Substitutions in a minibinder against a DapH/DapD/GlmU-related protein

The target was a DapH/DapD/GlmU-related protein from Photobacterium kishitanii, possibly a single domain of it.

Target sequence: MLPAFPSGSTKLTCVAIKDGDFGQITIGKNSTLQGTSICSYKLVDIGDRVIFGPNVVIMDCSGHAIEKRGTSVELERLKIEPVHIGDDVWIGYGVIILPGVSIGSKSVIGAGSVVTKDIPKGVLAAGNPCVVKRLI

Starting binder sequence: MTDEREVFDDPDTGLSPRLRPDRPTGIYRVDVILPGSSIIGGIKVSAERDKENDLIIATAYLSDNPDAPPDDPDFRELDAVLPLR

Folding the sequences together gives this model.
Amino acid sequence: MLPAFPSGSTKLTCVAIKDGDFGQITIGKNSTLQGTSICSYKLVDIGDRVIFGPNVVIMDCSGHAIEKRGTSVELERLKIEPVHIGDDVWIGYGVIILPGVSIGSKSVIGAGSVVTKDIPKGVLAAGNPCVVKRLI
Amino acid sequence: MTDEREVFDDPDTGLSPRLRPDRPTGIYRVDVILPGSSIIGGIKVSAERDKENDLIIATAYLSDNPDAPPDDPDFRELDAVLPLR
């Protein structure tokens, strides 16, 4: 199947801070990746049959603290919150999924959304910030 | 794949784990890159330190068969041994 939009390579990044453990990334079976970027400091856990539109970004840490940015103590202030995506989720083009978000199974996330809070199962959600639009 | 956990780079799959240390900040990154658009049977990416030997051991399990069951022998285990320096 040809992608609907241009996309680059998919890049999965596991990160460790100092002598800490590396983050982990798990993506279940029968999932579609299209220039998907995932960065994990602890855990990004994605279920089965997840469809990613092109250029989706997922992170469990922004990589910087609001306080003390650019200082030697910034790493101690990072907020790392795992991301979970259920089964049979469809995530639209260019969606950004932020730390600590859980997306319930069978939900659809509209293109270009910025997901800052949990999304229940079986809904259509969209926007920046992403909000539930209706049950599916 | 054919690797014995020492070193591998699999040009056929495009899996190419890379270590990017940033020693001043103490941040270490292992990147796993997949070709363009992919339908996958599943992937798990992790890494761990072997501090005794100054190495990072990165592991990816990958299936490129979207219909494969989770215990299918078509899952490819790819290990990379990455020096810290």

All structures and binding effects described here were computed, and none was measured.

In trial 1, G36A/G42K yielded a binder predicted to grip the target about as firmly as the template, meaning the best design so far, here the starting binder. In a binder loop, A36 rested against target G8 and formed a backbone hydrogen bond with target G35, where glycine had made only glancing contact. K42, in the third strand, stayed as peripheral as the glycine it replaced. Neither substitution was kept.

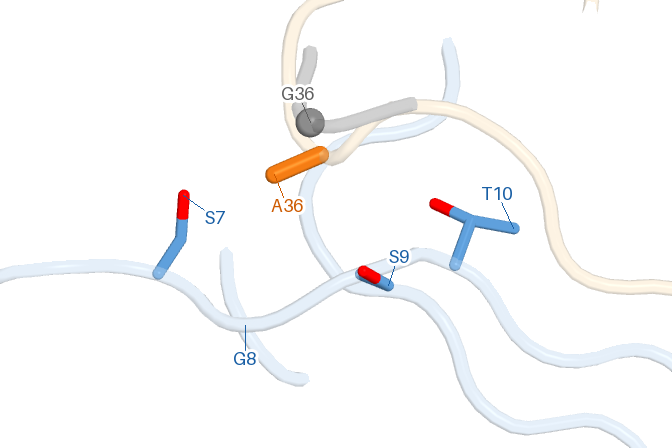
G36A near target S7, G8, S9 and T10, with the old side chain in gray, the new one in orange and target residues in blue. These views use one predicted model apiece and draw its polar contacts as dashes; only those that persist from model to model count as bonds in the text.

In trial 2, I40V left predicted binding essentially unchanged. In the binder's third strand, I40 had lain against target I27 and S31 and made backbone hydrogen bonds with N30 and S31. The shorter valine retained only the bond to S31, which suggested that the other contacts contributed little. The template was retained.

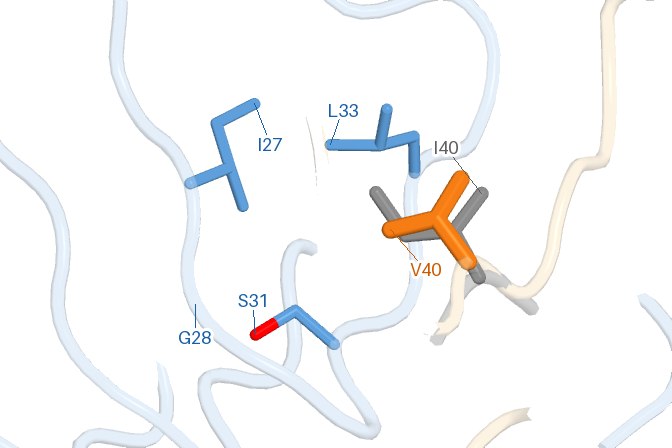
I40V with target I27, G28, S31 and L33.

In trial 3, the L34I complex was predicted to be about as tight as that of the template. Both isomers, in the binder's second strand, leaned on target T10 and hydrogen-bonded to its backbone. The site appeared indifferent to where this nonpolar side chain branched, and L34 stayed.

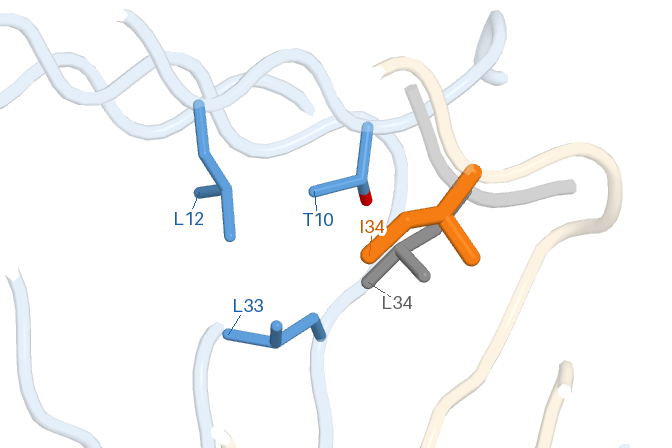
L34I with target T10, L12 and L33.

In trial 4, variant A47L showed a loss in predicted affinity. A47, in the third strand, had placed its methyl group against the ring of target F22. Leucine may have been too bulky for that space, but the variant could not be placed reliably on the target, so its contacts offered no test of this idea. It was discarded.

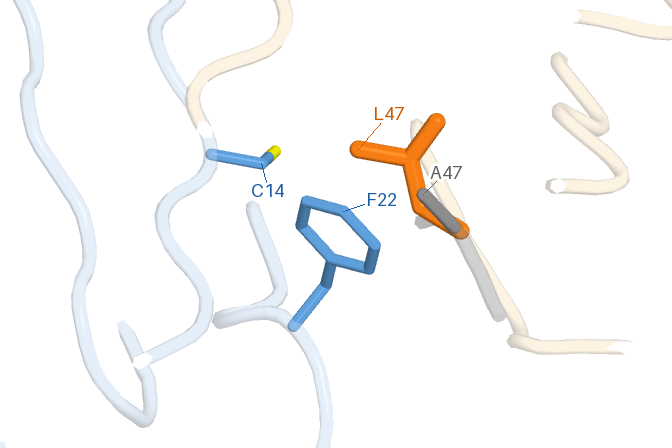
A47L with target C14 and F22.

In trial 5, with S37A/V45S, the modelled binder held the target less firmly. Both positions lay in the third strand. Residue 37 only skirted target L33 and Q34 before and after. Residue 45 kept its backbone bond to target I25, but serine lost valine's nonpolar contacts with target L12 and C14. A small polar group on this hydrophobic patch was the likelier cause, although it was not tested alone. The pair was dropped.

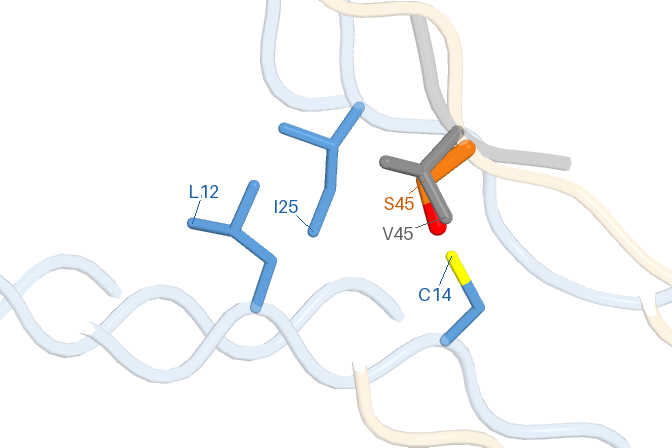
V45S with target L12, C14 and I25.

In trial 6, V32M/G36A yielded a binder predicted to grip the target more firmly than the template. V32, in the second strand, had been held to target L12 by backbone hydrogen bonding. The longer, flexible methionine preserved this and also settled against the L12 side chain, while the A36 backbone bonded to target T10 and G35. Elsewhere, binder V45 gained contact with target I25, and a salt bridge formed between binder K51 and target D19 as the one between binder D31 and target K11 disappeared.

Since G36A had been part of a neutral pair in trial 1, the extra hydrophobic contact of M32 was a plausible source of the gain, but neither substitution was isolated. Both were carried into the new template.

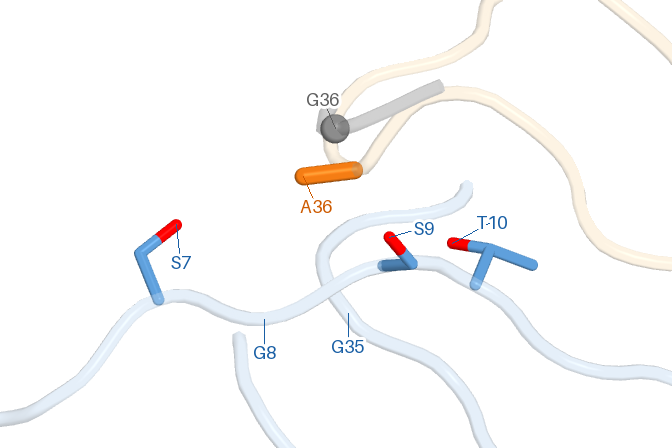
G36A with target S7, G8, S9, T10 and G35.

In trial 7, A47F sent predicted binding sharply down. Phenylalanine touched target C14 as well as F22, yet binder M32 and I43 lost their hold on target L12, and binder V45 lost contact with C14. The large ring seemed to gain local contact at the cost of the fit along the neighbouring hydrophobic surface. It was not adopted.

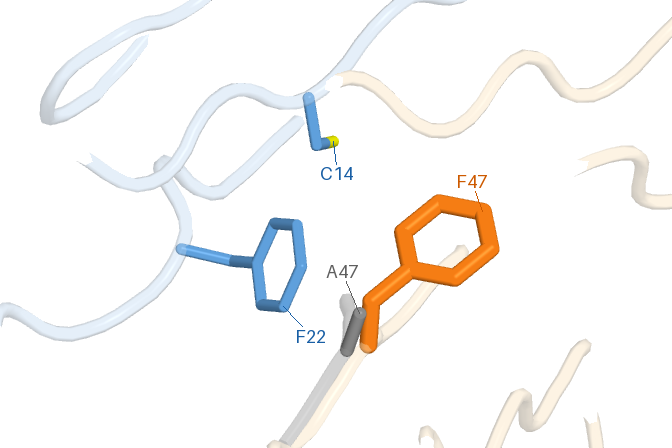
A47F with target C14 and F22.

In trial 8, the E48K complex was computed to be about as tight as that of the template. Glutamate and lysine alike only grazed target F22. Neighbouring side chains in a strand point to opposite faces, so residue 48 probably faced away from the surface met by A47, leaving its charge of little consequence. E48 was retained.

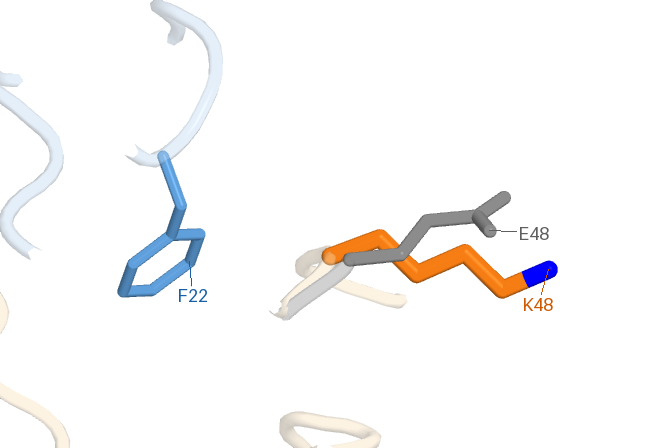
E48K with target F22.

In trial 9, variant A47V showed a large loss in predicted affinity. Valine contacted target C14 and F22, and its backbone bonded to target Q24. However, binder M32 came away from target L12, and binder V45 from both L12 and I25. With leucine, phenylalanine and valine all unfavorable, position 47 appeared to have little room beyond a methyl group. Alanine remained.

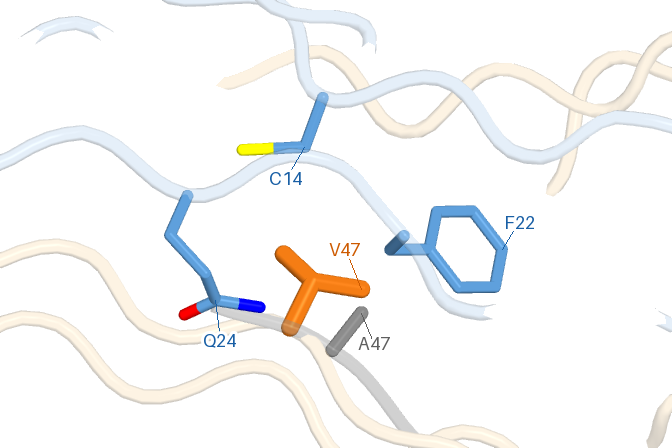
A47V with target C14, F22 and Q24.

In trial 10, with V30T, the modelled binder held the target far less firmly. In the second strand, V30 had paired with the backbone of target C14 and rested on F22. Threonine, similar in shape, did both and added a hydrogen bond to the C14 backbone. Nevertheless, binder M32 lost contact with target L12, binder V45 with target I25, and binder K51 with target D19. The new bond presumably did not repay the cost of putting a hydroxyl in nonpolar surroundings, and the variant was set aside.

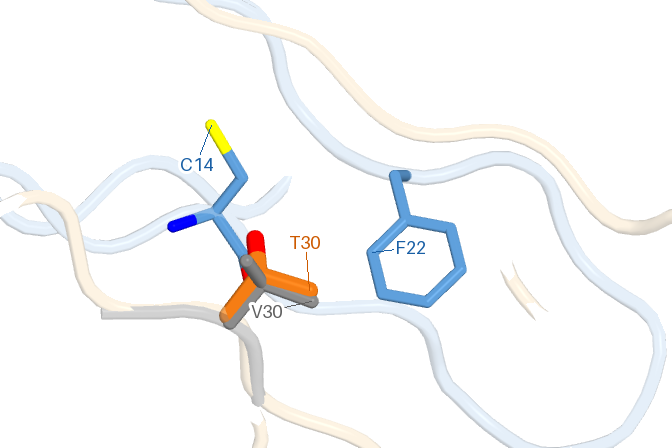
V30T with target C14 and F22.

In trial 11, I40M yielded a binder predicted to grip the target about as firmly as the template. Methionine kept the backbone bond to target N30 but gave up the bond to S31 and the side-chain contact with target I27. As with valine, these losses seemed to matter little, marking position 40 as tolerant of different nonpolar residues. The template was unchanged.

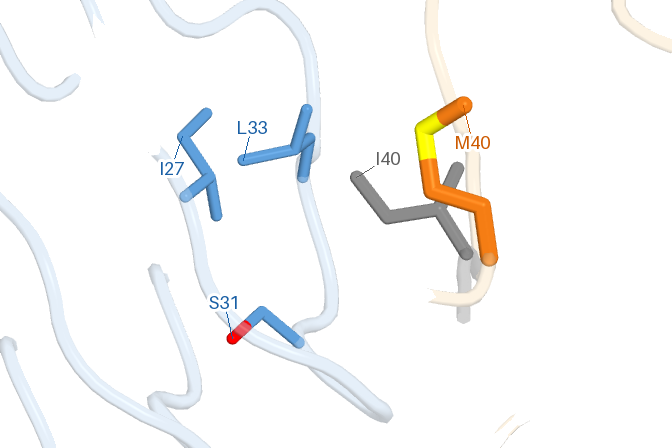
I40M with target I27, S31 and L33.

In trial 12, L34D lowered predicted binding greatly. Leucine had paired with and lain against target T10, whereas the aspartate variant had no dependable binding geometry from which to read contacts. Given that isoleucine had been tolerated, a short, charged side chain was probably a poor replacement for a nonpolar one here. Leucine was kept.

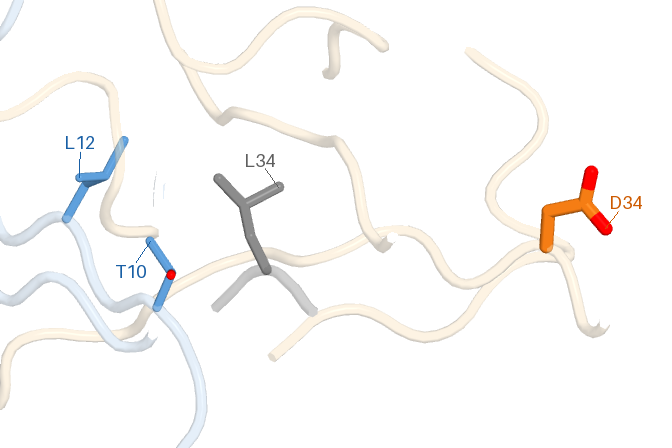
L34D, laid onto the template's pose, with target T10 and L12.

In trial 13, the S38V/L78P complex was predicted to be much less tight than that of the template. V38, in the third strand, retained serine's backbone bond to target L33 and added side-chain contact with it. Residue 78, in the fifth strand, had no consistent contact with the target in either form. Apart from binder V45 parting from target I25, the interface offered little explanation. Proline lacks the amide hydrogen used in strand pairing and may have disturbed the binder's own fold, but the two effects could not be separated. Neither substitution was kept.

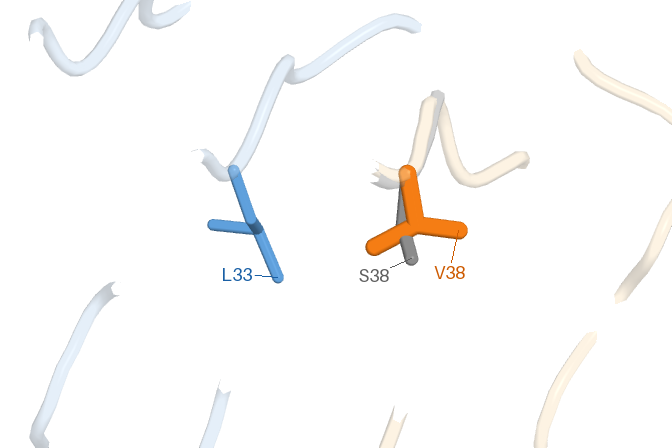
S38V with target L33.

In trial 14, variant G42K/I43E showed a large loss in predicted affinity. K42 again stayed at the margin, near target I27 and K29. Binder I43 had covered target L12 and I27 and paired with the backbone of the latter, whereas glutamate merely brushed I27. Binder V45 also lost contact with target C14 and I25. Because G42K had belonged to a neutral pair in trial 1, a charge on the hydrophobic patch at position 43 was the more probable cause, though it was not isolated. The pair was rejected.

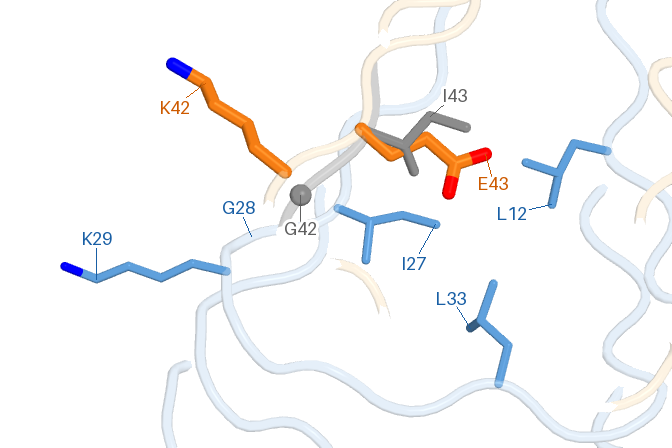
G42K/I43E with target L12, I27, G28, K29 and L33.

In trial 15, with V30A, the modelled binder held the target less firmly. Alanine maintained backbone pairing with target C14 but no longer reached F22, and the contacts of binder M32 with target L12 and binder V45 with target I25 lapsed. The predicted penalty was milder than for threonine, suggesting that this site needed nonpolar bulk and tolerated a gap better than a hydroxyl. V30 stayed.

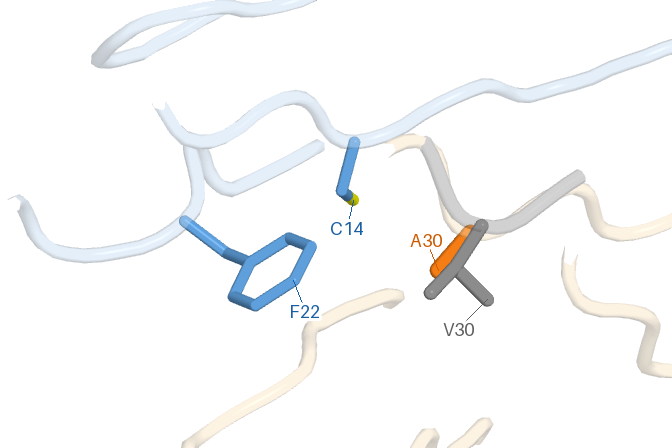
V30A with target C14 and F22.

In trial 16, Y28E/K44R yielded a binder predicted to grip the target less firmly than the template. In the second strand, E28 preserved tyrosine's backbone bond to target A16 and still touched F22. In the third strand, R44 remained on the fringe near target I25 and T26, much like lysine. The contacts thus did not account for the result. A carboxylate may have suited the F22 ring less well than an aromatic neighbour did, but neither substitution was tested alone. Both were dropped.

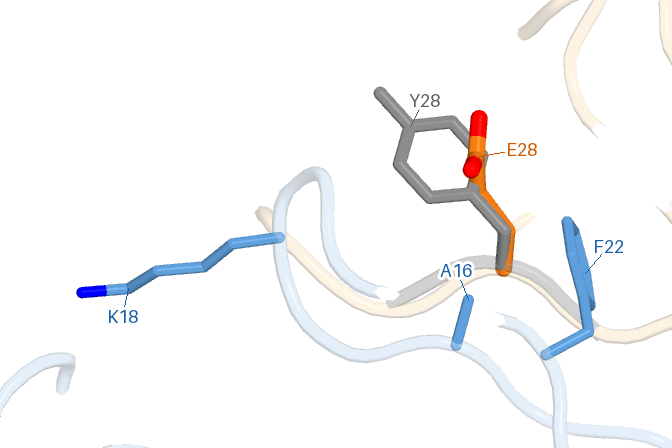
Y28E with target A16, K18 and F22.

In trial 17, T25R raised predicted binding. In the loop before the binder's second strand, threonine had only grazed target L75. The longer arginine came near target K18, H64, E74 and L75, though all these contacts were light. Binder I27 gained contact with target I17, while binder R18 moved close to the like-charged target K11. Attraction to E74 or better seating of the adjacent strand might have helped, but no salt bridge from R25 was seen and the reason remained uncertain. T25R was carried forward.

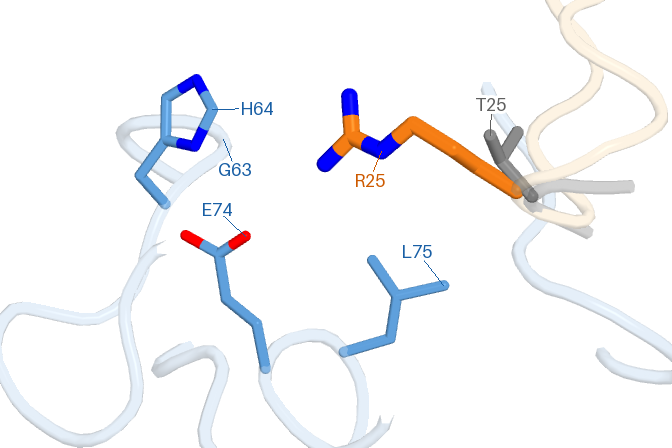
T25R with target G63, H64, E74 and L75.

The best design overall was T25R/V32M/G36A. It was predicted to bind far better than the starting binder, through a confidently modelled interface.

Final binder sequence: MTDEREVFDDPDTGLSPRLRPDRPRGIYRVDMILPASSIIGGIKVSAERDKENDLIIATAYLSDNPDAPPDDPDFRELDAVLPLR

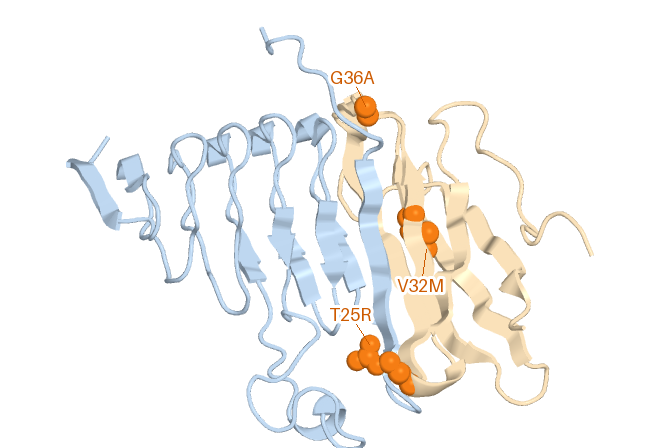
The whole final complex, with the target in pale blue, the binder in pale orange and side chains that differ from the start as orange spheres.

Taken together, the predictions favored a binder whose second and third strands paired with the target backbone along T10 to K18 and I25 to L33, with closely fitting nonpolar side chains over target L12, C14, F22, I25 and I27. On the binder, this meant valine at 30, leucine or isoleucine at 34 and a residue as small as alanine at 47. Evidence from paired substitutions also supported methionine at 32 together with alanine at 36, isoleucine at 43, valine at 45 and, more tentatively, tyrosine at 28. Arginine was preferred to threonine at the peripheral position 25, whereas position 40 accepted valine or methionine and position 48 either charge.

The predictions disfavored enlarging residue 47, shrinking residue 30, placing polar or charged groups at 30 or 34 and probably at 43 or 45, and possibly introducing proline into the fifth strand. An added local contact was not enough when the packing of binder M32, I43 or V45 against the target's hydrophobic surface was lost in exchange.